# An antibody Fv against an S4 domain protein

The surface this antibody Fv covers is a patch of loops and helices on an RNA-binding S4 domain-containing protein from Actinomycetaceae. All structures and binding effects here come from computation, not experiment.

Target: MDLPEIEVSLPIKLGQFVKLASLAESGAQARELIQDGCIKVNGEEETRRGYQLSAGDVVELDVPGTRLAVRVAAL

Starting binder: VH: QVQLQESGGDLVKPGGSLRLSCAASGFDIRFQDMNWVRQAPGKGLEWLSSIEGHTGDTNYADSVKGRFTISRDNAKNSLYLQMNSLRAEDTAVYYCARDDPDSNSIFTLEYWGQGTLVTVSS VL: QSALTQPPSASGSPGQSVTISCTGTSSNIGGGNSVSWYQQHPGKAPKLMIYEVSKRPSGVPDRFSGSKSGNTASLTVSGLQAEDEADYFCSSEADNDALVFGGGTKLTVL

Structure prediction before any mutation:
């Protein structure tokens, strides 16, 4: 079973991707999730909204009751 | 080199309309968060509107919501502000500004144009 | 009308330090909100001096520093020079995805 992939134009920042992938509903929610350490990139906590993602990166939302993961794919 | 150049500022009467343009160079406007900010003569800065690069989502200040529309033309690498139902209090210098792509936050307005003057007067 | 409150003026002599305050609420300063500071000389576009509360863009001297405590952000300008005489505006990323500015502070170098 492969992770869901989301095709995006690169470069894209983590905060933009989290919103685009529906891991957050707003820019402010994306900020809050990222700053609170609820987002991982390739298994590592990432707290920078401006972190630039690459094709193949795995972005995870990990909060109580919810674990979601998606893979970044290049258009 | 990032450059922004506003144009289209003019003298208009109350109730009139005007479209401002911002020509961008040195980057692709599709992937950057862009903003309009104004400054009335002798007054402070007022954020008006933004458009998010990848999503195209728009936001507006309450003072202009319903009257102003932000848009872009990706083929011309240009940002626009359509201003309708203009009032005397809309008299200001209008700036376009781009977020800093290296910042870990949004609304870090590192790149500004020189501004274009809009005067709304009878 | 500004959502953030700044003193309308501040002053200092050359070589001294001046701190300019920017007070808001828990929804625009007091949370994890990003705060920026802009310098504006007469007739010029604003110039970003501080972002993300305390970071300086390349080319901004380290005598400009920023901080935040509770609902108040501060800009400190040390070693005042004549060219520091300008208007200074704070701004924040508010929790409603809007950018808000302070009313501005006119800094005079005596």
């Amino acid at each position: 079973m492969d992770l869901p992939e989301i095709e995006v134009s690169l470069p894209i920042k983590l905060g933009q991707f989290v919103k685009l992938a529906s891991l957050a509903e707003s820019g402010a929610q994306a900020r809050e999730l990222i700053q609170d350490g609820c987002i991982k990139v390739n298994g590592e906590e990432e707290t920078r909204r401006g972190y630039q993602l690459s094709a193949g990166d795995v972005v995870e939302l990990d909060v109580p009751g919810t674990r979601l993961a998606v893979r970044v794919a290049a258009l | 080199q990032v450059q922004l150049q506003e144009s289209g500022g003019d003298l208009v009467k109350p109730g009139g309309s005007l479209r401002l343009s911002c020509a961008a160079s040195g980057f692709d406007i599709r992937f950057q968060d862009m903003n309009w900010v104004r400054q009335a003569p002798g007054k402070g800065l007022e954020w008006l509107s933004s458009i998010e690069g990848h999503t195209g989502d728009t936001n507006y200040a309450d003072s202009v919501k319903g009257r102003f529309t932000i848009s872009r033309d990706n083929a011309k690498n240009s940002l626009y502000l359509q201003m309708n139902s203009l009032r005397a209090e809309d008299t200001a210098v209008y700036y376009c500004a781009r977020d800093d792509p290296d910042s870990n936050s949004i609304f870090t307005l590192e790149y500004w144009g020189q501004g274009t003057l809009v005067t709304v007067s009878s | 009308q500004s959502a953030l409150t700044q003193p309308p003026s501040a002053s200092g002599s050359p070589g001294q330090s001046v701190t300019i305050s920017c007070t808001g609420t828990s929804s625009n300063i007091g949370g994890g909100n990003s705060v920026s500071w802009y310098q504006q000389h007469p007739g010029k576009a604003p110039k970003l001096m501080i972002y993300e509360v305390s970071k300086r863009p390349s080319g901004v001297p380290d005598r400009f520093s920023g901080s935040k405590s509770g609902n108040t952000a501060s800009l400190t300008v040390s070693g005042l020079q004549a060219e520091d005489e300008a208007d200074y505006f704070c701004s924040s990323e508010a929790d409603n995805d809007a950018l808000v500015f302070g009313g501005g502070t006119k800094l005079t170098v005596l």

The loops supply S9, P11, I12, K13 and R48 through Q52, and the helices supply Q16, K19, L20, G27, A28 and R31. Binder residues carry H: (heavy) or L: (light), with sequential numbering along each chain; unprefixed residues are the target's. Each mutant is compared with the reference, the best design so far.

Mutant 1. What does H to R at position H:54, in CDR-H2, do? Prediction: binding is reduced. Neither the starting design nor this mutant docks reliably, so contacts cannot explain the difference.

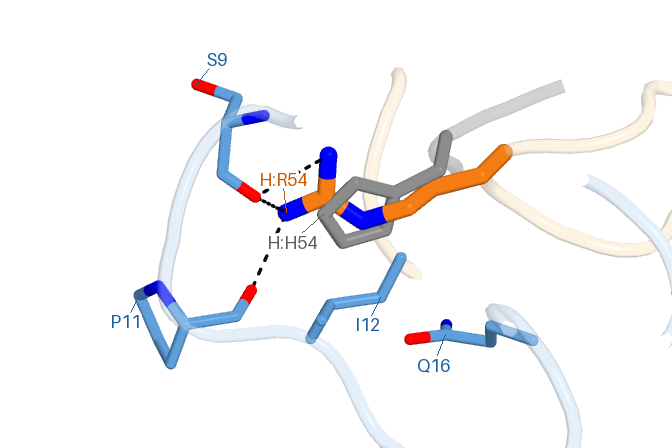
H to R at H:54 near S9, P11, I12 and Q16, with the old side chain gray, the new one orange and target residues blue. Dashes in these pictures mark polar contacts in a single prediction; some don't hold up in repeat predictions, and the text doesn't count them.

Mutant 2. What about D to N at position H:100, in CDR-H3? Prediction: binding improves, and this becomes the reference. A credible pose appears, with H:N100 just grazing Q52. So little contact explains little, though removing a charge may help the loop settle.

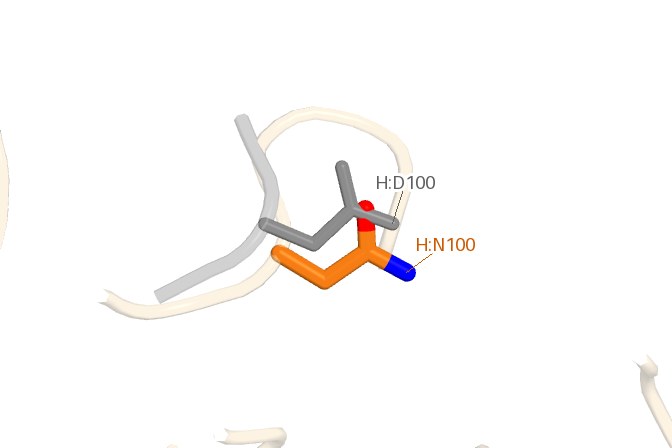
D to N at H:100, with the old binder laid onto the new pose and no target residue close enough to draw.

Mutant 3. How does D to A at position H:99, in CDR-H3, fare? Prediction: it binds far more weakly. H:D99 forms a salt bridge with K13 in the reference. Alanine cannot pair with that positive charge, and the pose becomes uncertain.

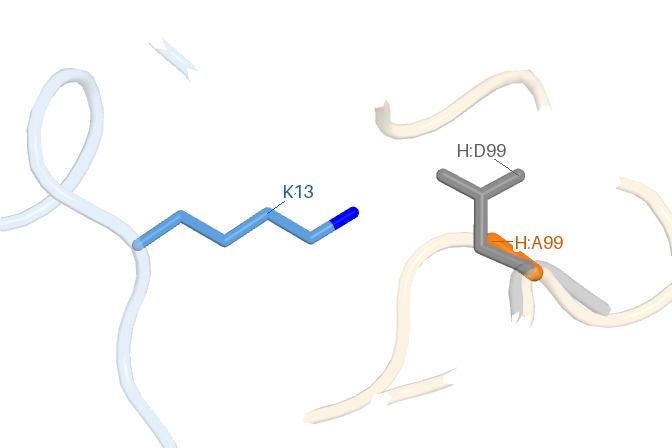
D to A at H:99 beside K13, overlaid on the reference pose.

Mutant 4. What happens with G to Q at position H:53 in CDR-H2, plus N to Y at H:104 and I to S at H:106 in CDR-H3? Prediction: the mutant is far inferior by the score. In the reference, the H:G53 backbone hydrogen-bonds to Q16, H:N104 rests on Y51 and bonds to the Y51 and Q52 backbone, and H:I106 brushes K13, R49 and G50. No reliable pose remains, and no single replacement can be blamed.

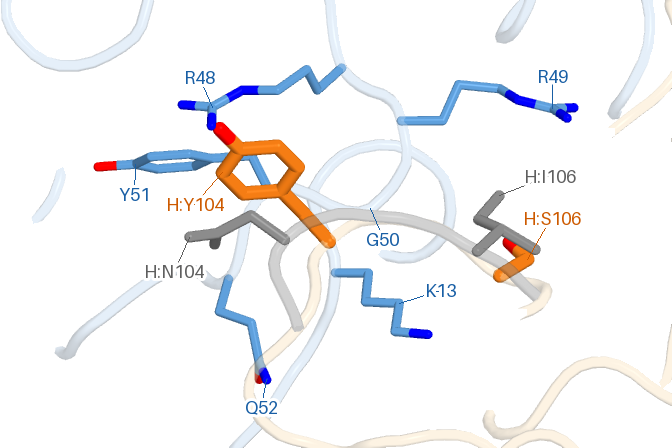
N to Y at H:104 and I to S at H:106, overlaid on the reference pose near K13 and R48 through Q52.

Mutant 5. And I to D at position H:106 alone? Prediction: it weakens binding. Isoleucine lightly touches K13, R49 and G50, while aspartate leaves the docking unresolved. Despite the positive charges nearby, this spot may prefer a nonpolar side chain.

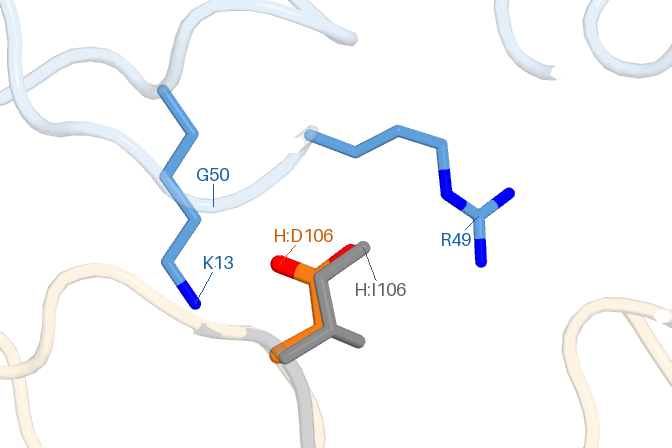
I to D at H:106, overlaid on the reference pose near K13, R49 and G50.

Mutant 6. What comes of D to G at position H:99, S to Y at H:103 and, in CDR-L3, D to S at L:95? Prediction: binding drops sharply. The replacements remove acids paired with K13 (H:D99) and R31 (L:D95), and add bulk where the H:S103 backbone bonds to Q52. The pose is lost, with the separate effects unknown.

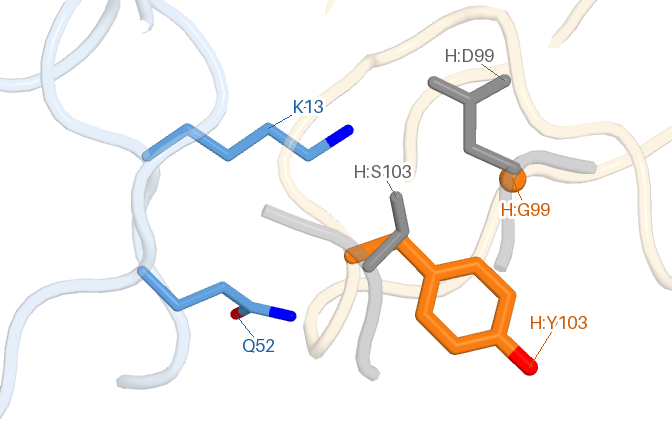
D to G at H:99 and S to Y at H:103, overlaid on the reference pose near K13 and Q52.

Mutant 7. How about D to Y at position H:99? Prediction: binding is greatly reduced. The K13 salt bridge again goes, along with any dependable pose. Since small and large substitutes both do poorly, the missing carboxylate is a likelier cause than size.

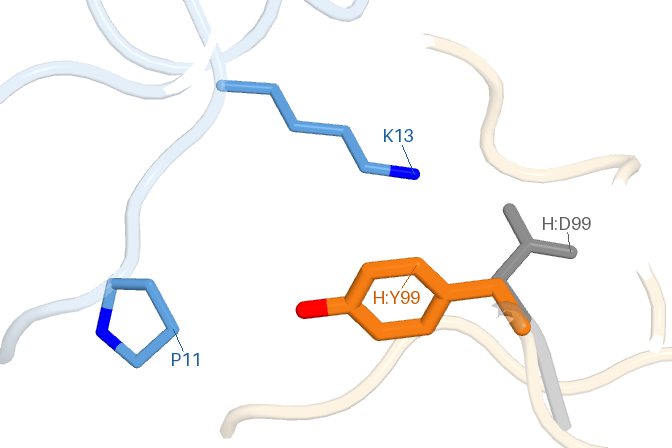
D to Y at H:99, overlaid on the reference pose near P11 and K13.

Mutant 8. What does D to H at position H:102, in CDR-H3, do? Prediction: it strengthens binding and gives a new reference. A glancing contact with Q52 becomes a hydrogen bond from the binder's backbone. The H:S103 backbone now bonds to K13, and H:H54 takes over from H:G53 in making a backbone bond to Q16. K13 loses its salt bridges to H:D33 and H:D99, so those pairings appear dispensable in this arrangement.

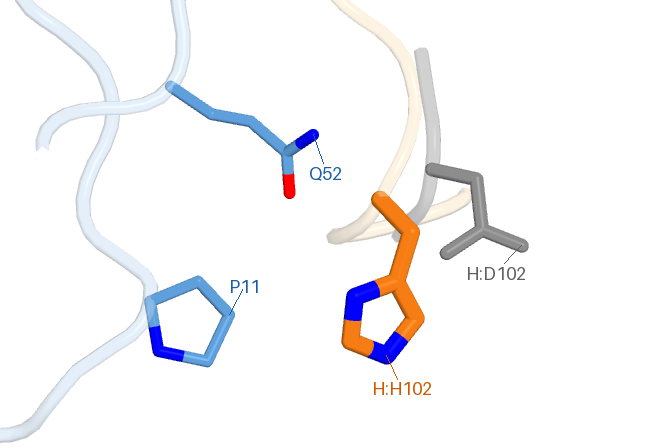
D to H at H:102, with P11 and Q52.

Mutant 9. What follows from S to G at position H:105, in CDR-H3? Prediction: the mutant binds more weakly. Glycine keeps the backbone hydrogen bond to K13, but the H:H54 backbone loses its bond to Q16. A more flexible loop might shift the fit.

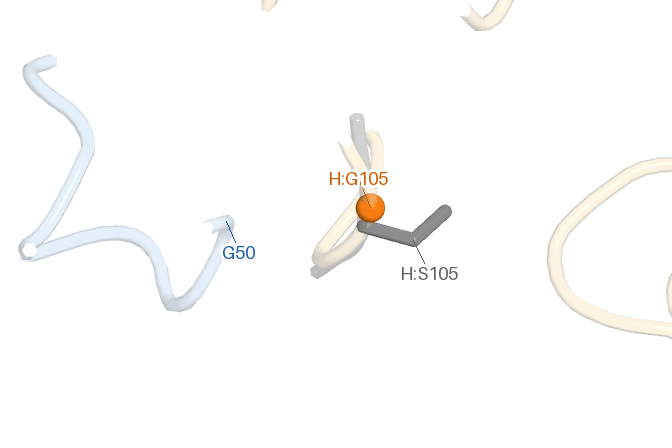
S to G at H:105, with G50.

Mutant 10. How does G to H at position H:53 fare? Prediction: it weakens binding greatly. Glycine only skims Q16, and with histidine no convincing complex forms. There may be no room for a ring.

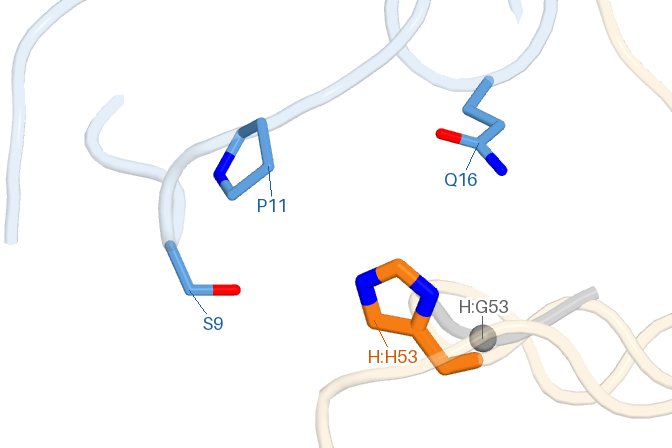
G to H at H:53, with S9, P11 and Q16.

Mutant 11. And G to R at position H:53? Prediction: this too is far inferior by the score. The light touch on Q16 gives way to an uncertain pose. Glutamine, histidine and arginine all add bulk, suggesting that the loop needs glycine's size or backbone freedom.

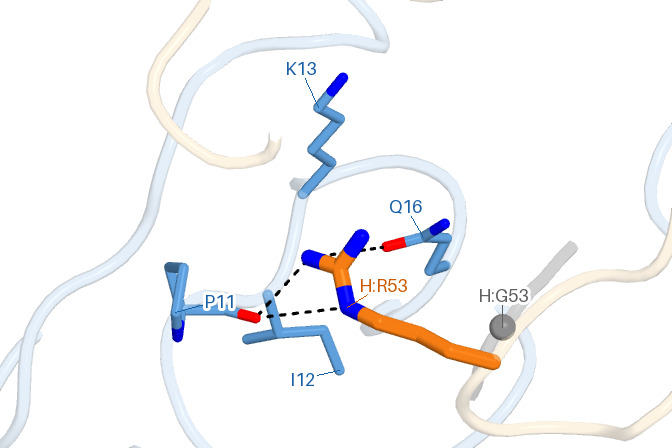
G to R at H:53, with P11, I12, K13 and Q16.

Mutant 12. What happens with E to D at position H:52 in CDR-H2, I to V at H:106 and D to M at L:97 in CDR-L3? Prediction: binding improves, and the reference takes on all three. The shorter H:D52 gives up a K19 salt bridge and hydrogen-bonds to Q16 while still resting against it. H:V106 packs against R49, which isoleucine only brushed. L:M97 trades salt bridges with R31 and R49 for packing against both, plus G27 and A28. L:E93 now pairs with R31, and new backbone bonds link L:A94 to R31 and H:S105 to G50. Meanwhile, H:H54 and H:H102 lose backbone bonds to Q16 and Q52, and H:T55 leaves Q16. The credit cannot be divided among the replacements.

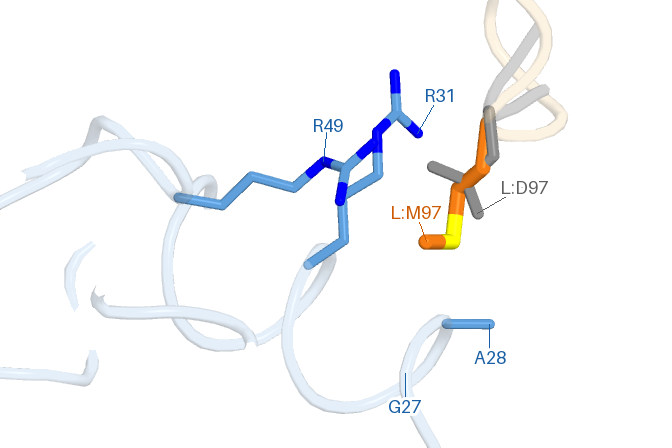
D to M at L:97, with G27, A28, R31 and R49.

Mutant 13. What about D to L at position H:52? Prediction: binding is much weaker. Leucine is similar in shape but cannot hydrogen-bond to Q16, and hardly reaches it. H:H54 also loses its bond to Q16. New packing by H:H54 on S9 and H:T55 on Q16 apparently cannot compensate.

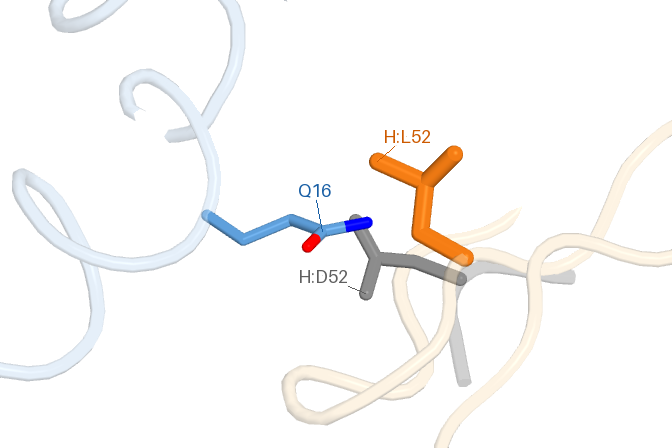
D to L at H:52, with Q16.

Mutant 14. What does V to Q at position H:106 do? Prediction: binding is reduced. Both side chains lie against R49, and H:H54 even gains contact with L20, so the contacts do not explain the loss. As with aspartate, polarity may be unwelcome here.

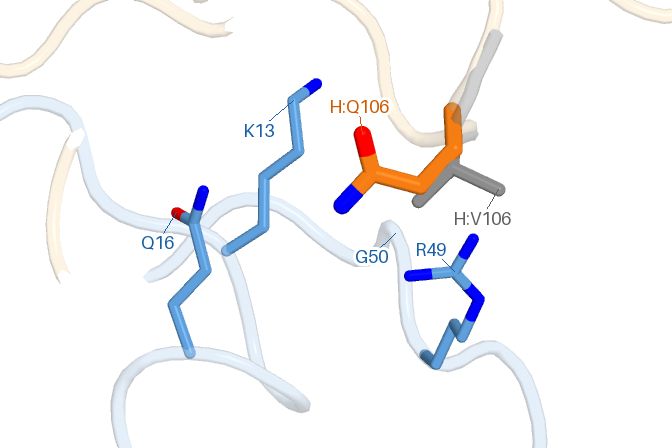
V to Q at H:106, with K13, Q16, R49 and G50.

Mutant 15. How does CDR-H3 take P to W at position H:101, S to W at H:103 and N to T at H:104? Prediction: the mutant binds far more weakly. H:W101 extends proline's P11 contact to I12 and K13, but H:W103 loses the backbone bond to K13 and only grazes G50 and Q52. H:T104 packs against R48 and Y51 without asparagine's bond to the Q52 backbone. H:H102 leaves P11, and the H:S105 bond to G50 breaks. Although H:D33 and H:D99 regain their K13 salt bridges, the lost hydrogen bonds seem to matter more.

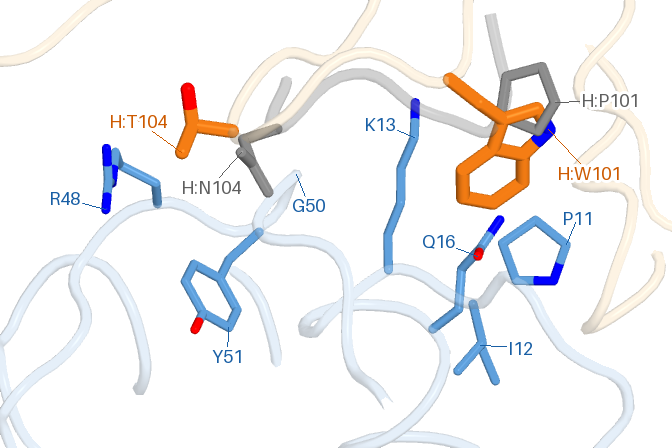
P to W at H:101 and N to T at H:104, with P11, K13, R48 and Y51 among the target residues drawn.

Mutant 16. What comes of D to H at position H:52? Prediction: binding falls steeply. Histidine loses both the hydrogen bond and the packing with Q16 and merely brushes R49, while H:T55 moves against Q16. Together with leucine, this suggests that polarity alone is insufficient and a short acid fits best.

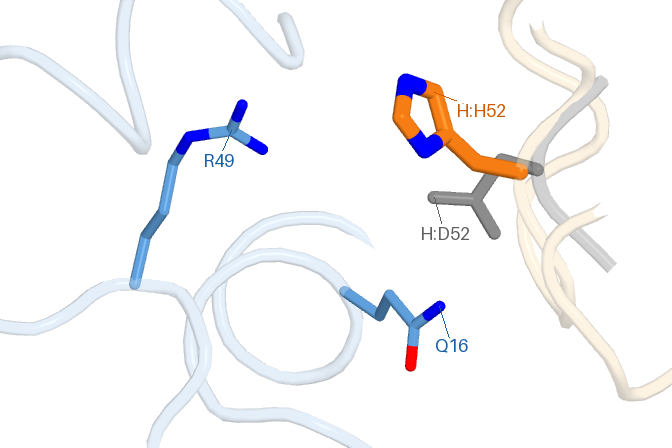
D to H at H:52, with Q16 and R49.

Mutant 17. How does H to L at position H:54 fare? Prediction: it is far inferior by the score. Leucine keeps the packing against I12 and Q16, and H:T55 adds some on Q16. However, histidine's hydrogen bonds to Q16 and the S9 and P11 backbone vanish. With arginine also inferior earlier, the site seems to favor a compact polar ring.

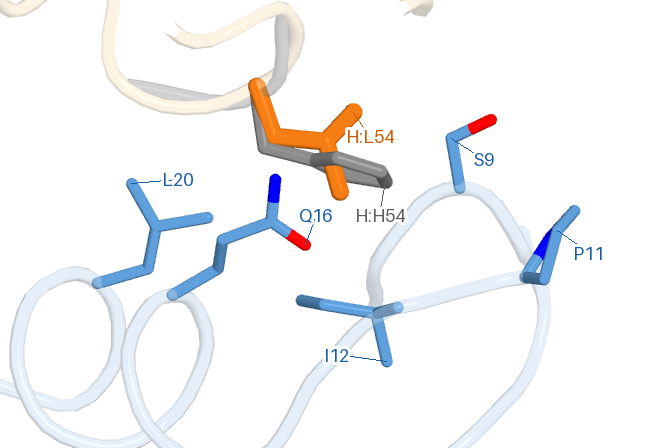
H to L at H:54, with S9, P11, I12, Q16 and L20.

The best design is mutant 12, which has a confidently modelled interface and is predicted to bind far more tightly than the start. It carries D52, N100, H102 and V106 in the heavy chain and M97 in the light chain.

Final binder: VH: QVQLQESGGDLVKPGGSLRLSCAASGFDIRFQDMNWVRQAPGKGLEWLSSIDGHTGDTNYADSVKGRFTISRDNAKNSLYLQMNSLRAEDTAVYYCARDNPHSNSVFTLEYWGQGTLVTVSS VL: QSALTQPPSASGSPGQSVTISCTGTSSNIGGGNSVSWYQQHPGKAPKLMIYEVSKRPSGVPDRFSGSKSGNTASLTVSGLQAEDEADYFCSSEADNMALVFGGGTKLTVL

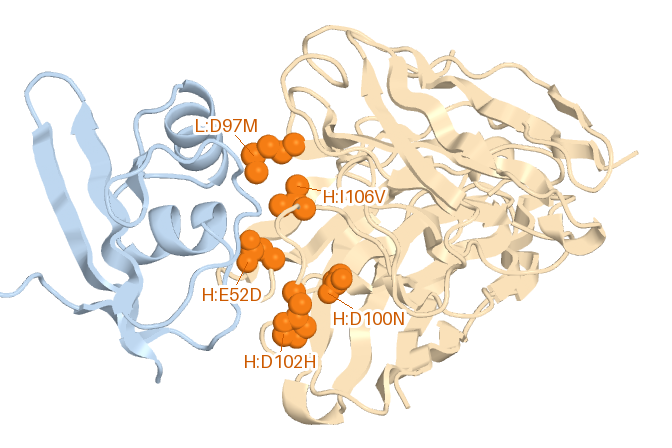
The final complex, with the target pale blue, the binder pale orange and side chains that differ from the start as orange spheres.

The predictions favor a polar grip on Q16 from H:D33, H:D52 and H:H54, with glycine at H:53 and H:D57 pairing with K19. In CDR-H3, they favor backbone hydrogen bonds to K13 and G50, H:P101 and H:H102 against P11, H:N104 against Y51, and a branched nonpolar residue at H:106 against R49. Neutral residues beat aspartate at H:100 and H:102, while H:D99 is best kept, even without its salt bridge. On the light chain, the favored design pairs L:E93 with R31 and R49 and lays L:M97 against them, though that methionine is never tested alone.

The predictions argue against bulk at H:53, polar residues at H:106, glycine at H:105, and trading the hydrogen bonds of H:D52 or H:H54 for hydrophobic packing. Large aromatics in CDR-H3 also appear only in poorer mutants, though mostly alongside other replacements.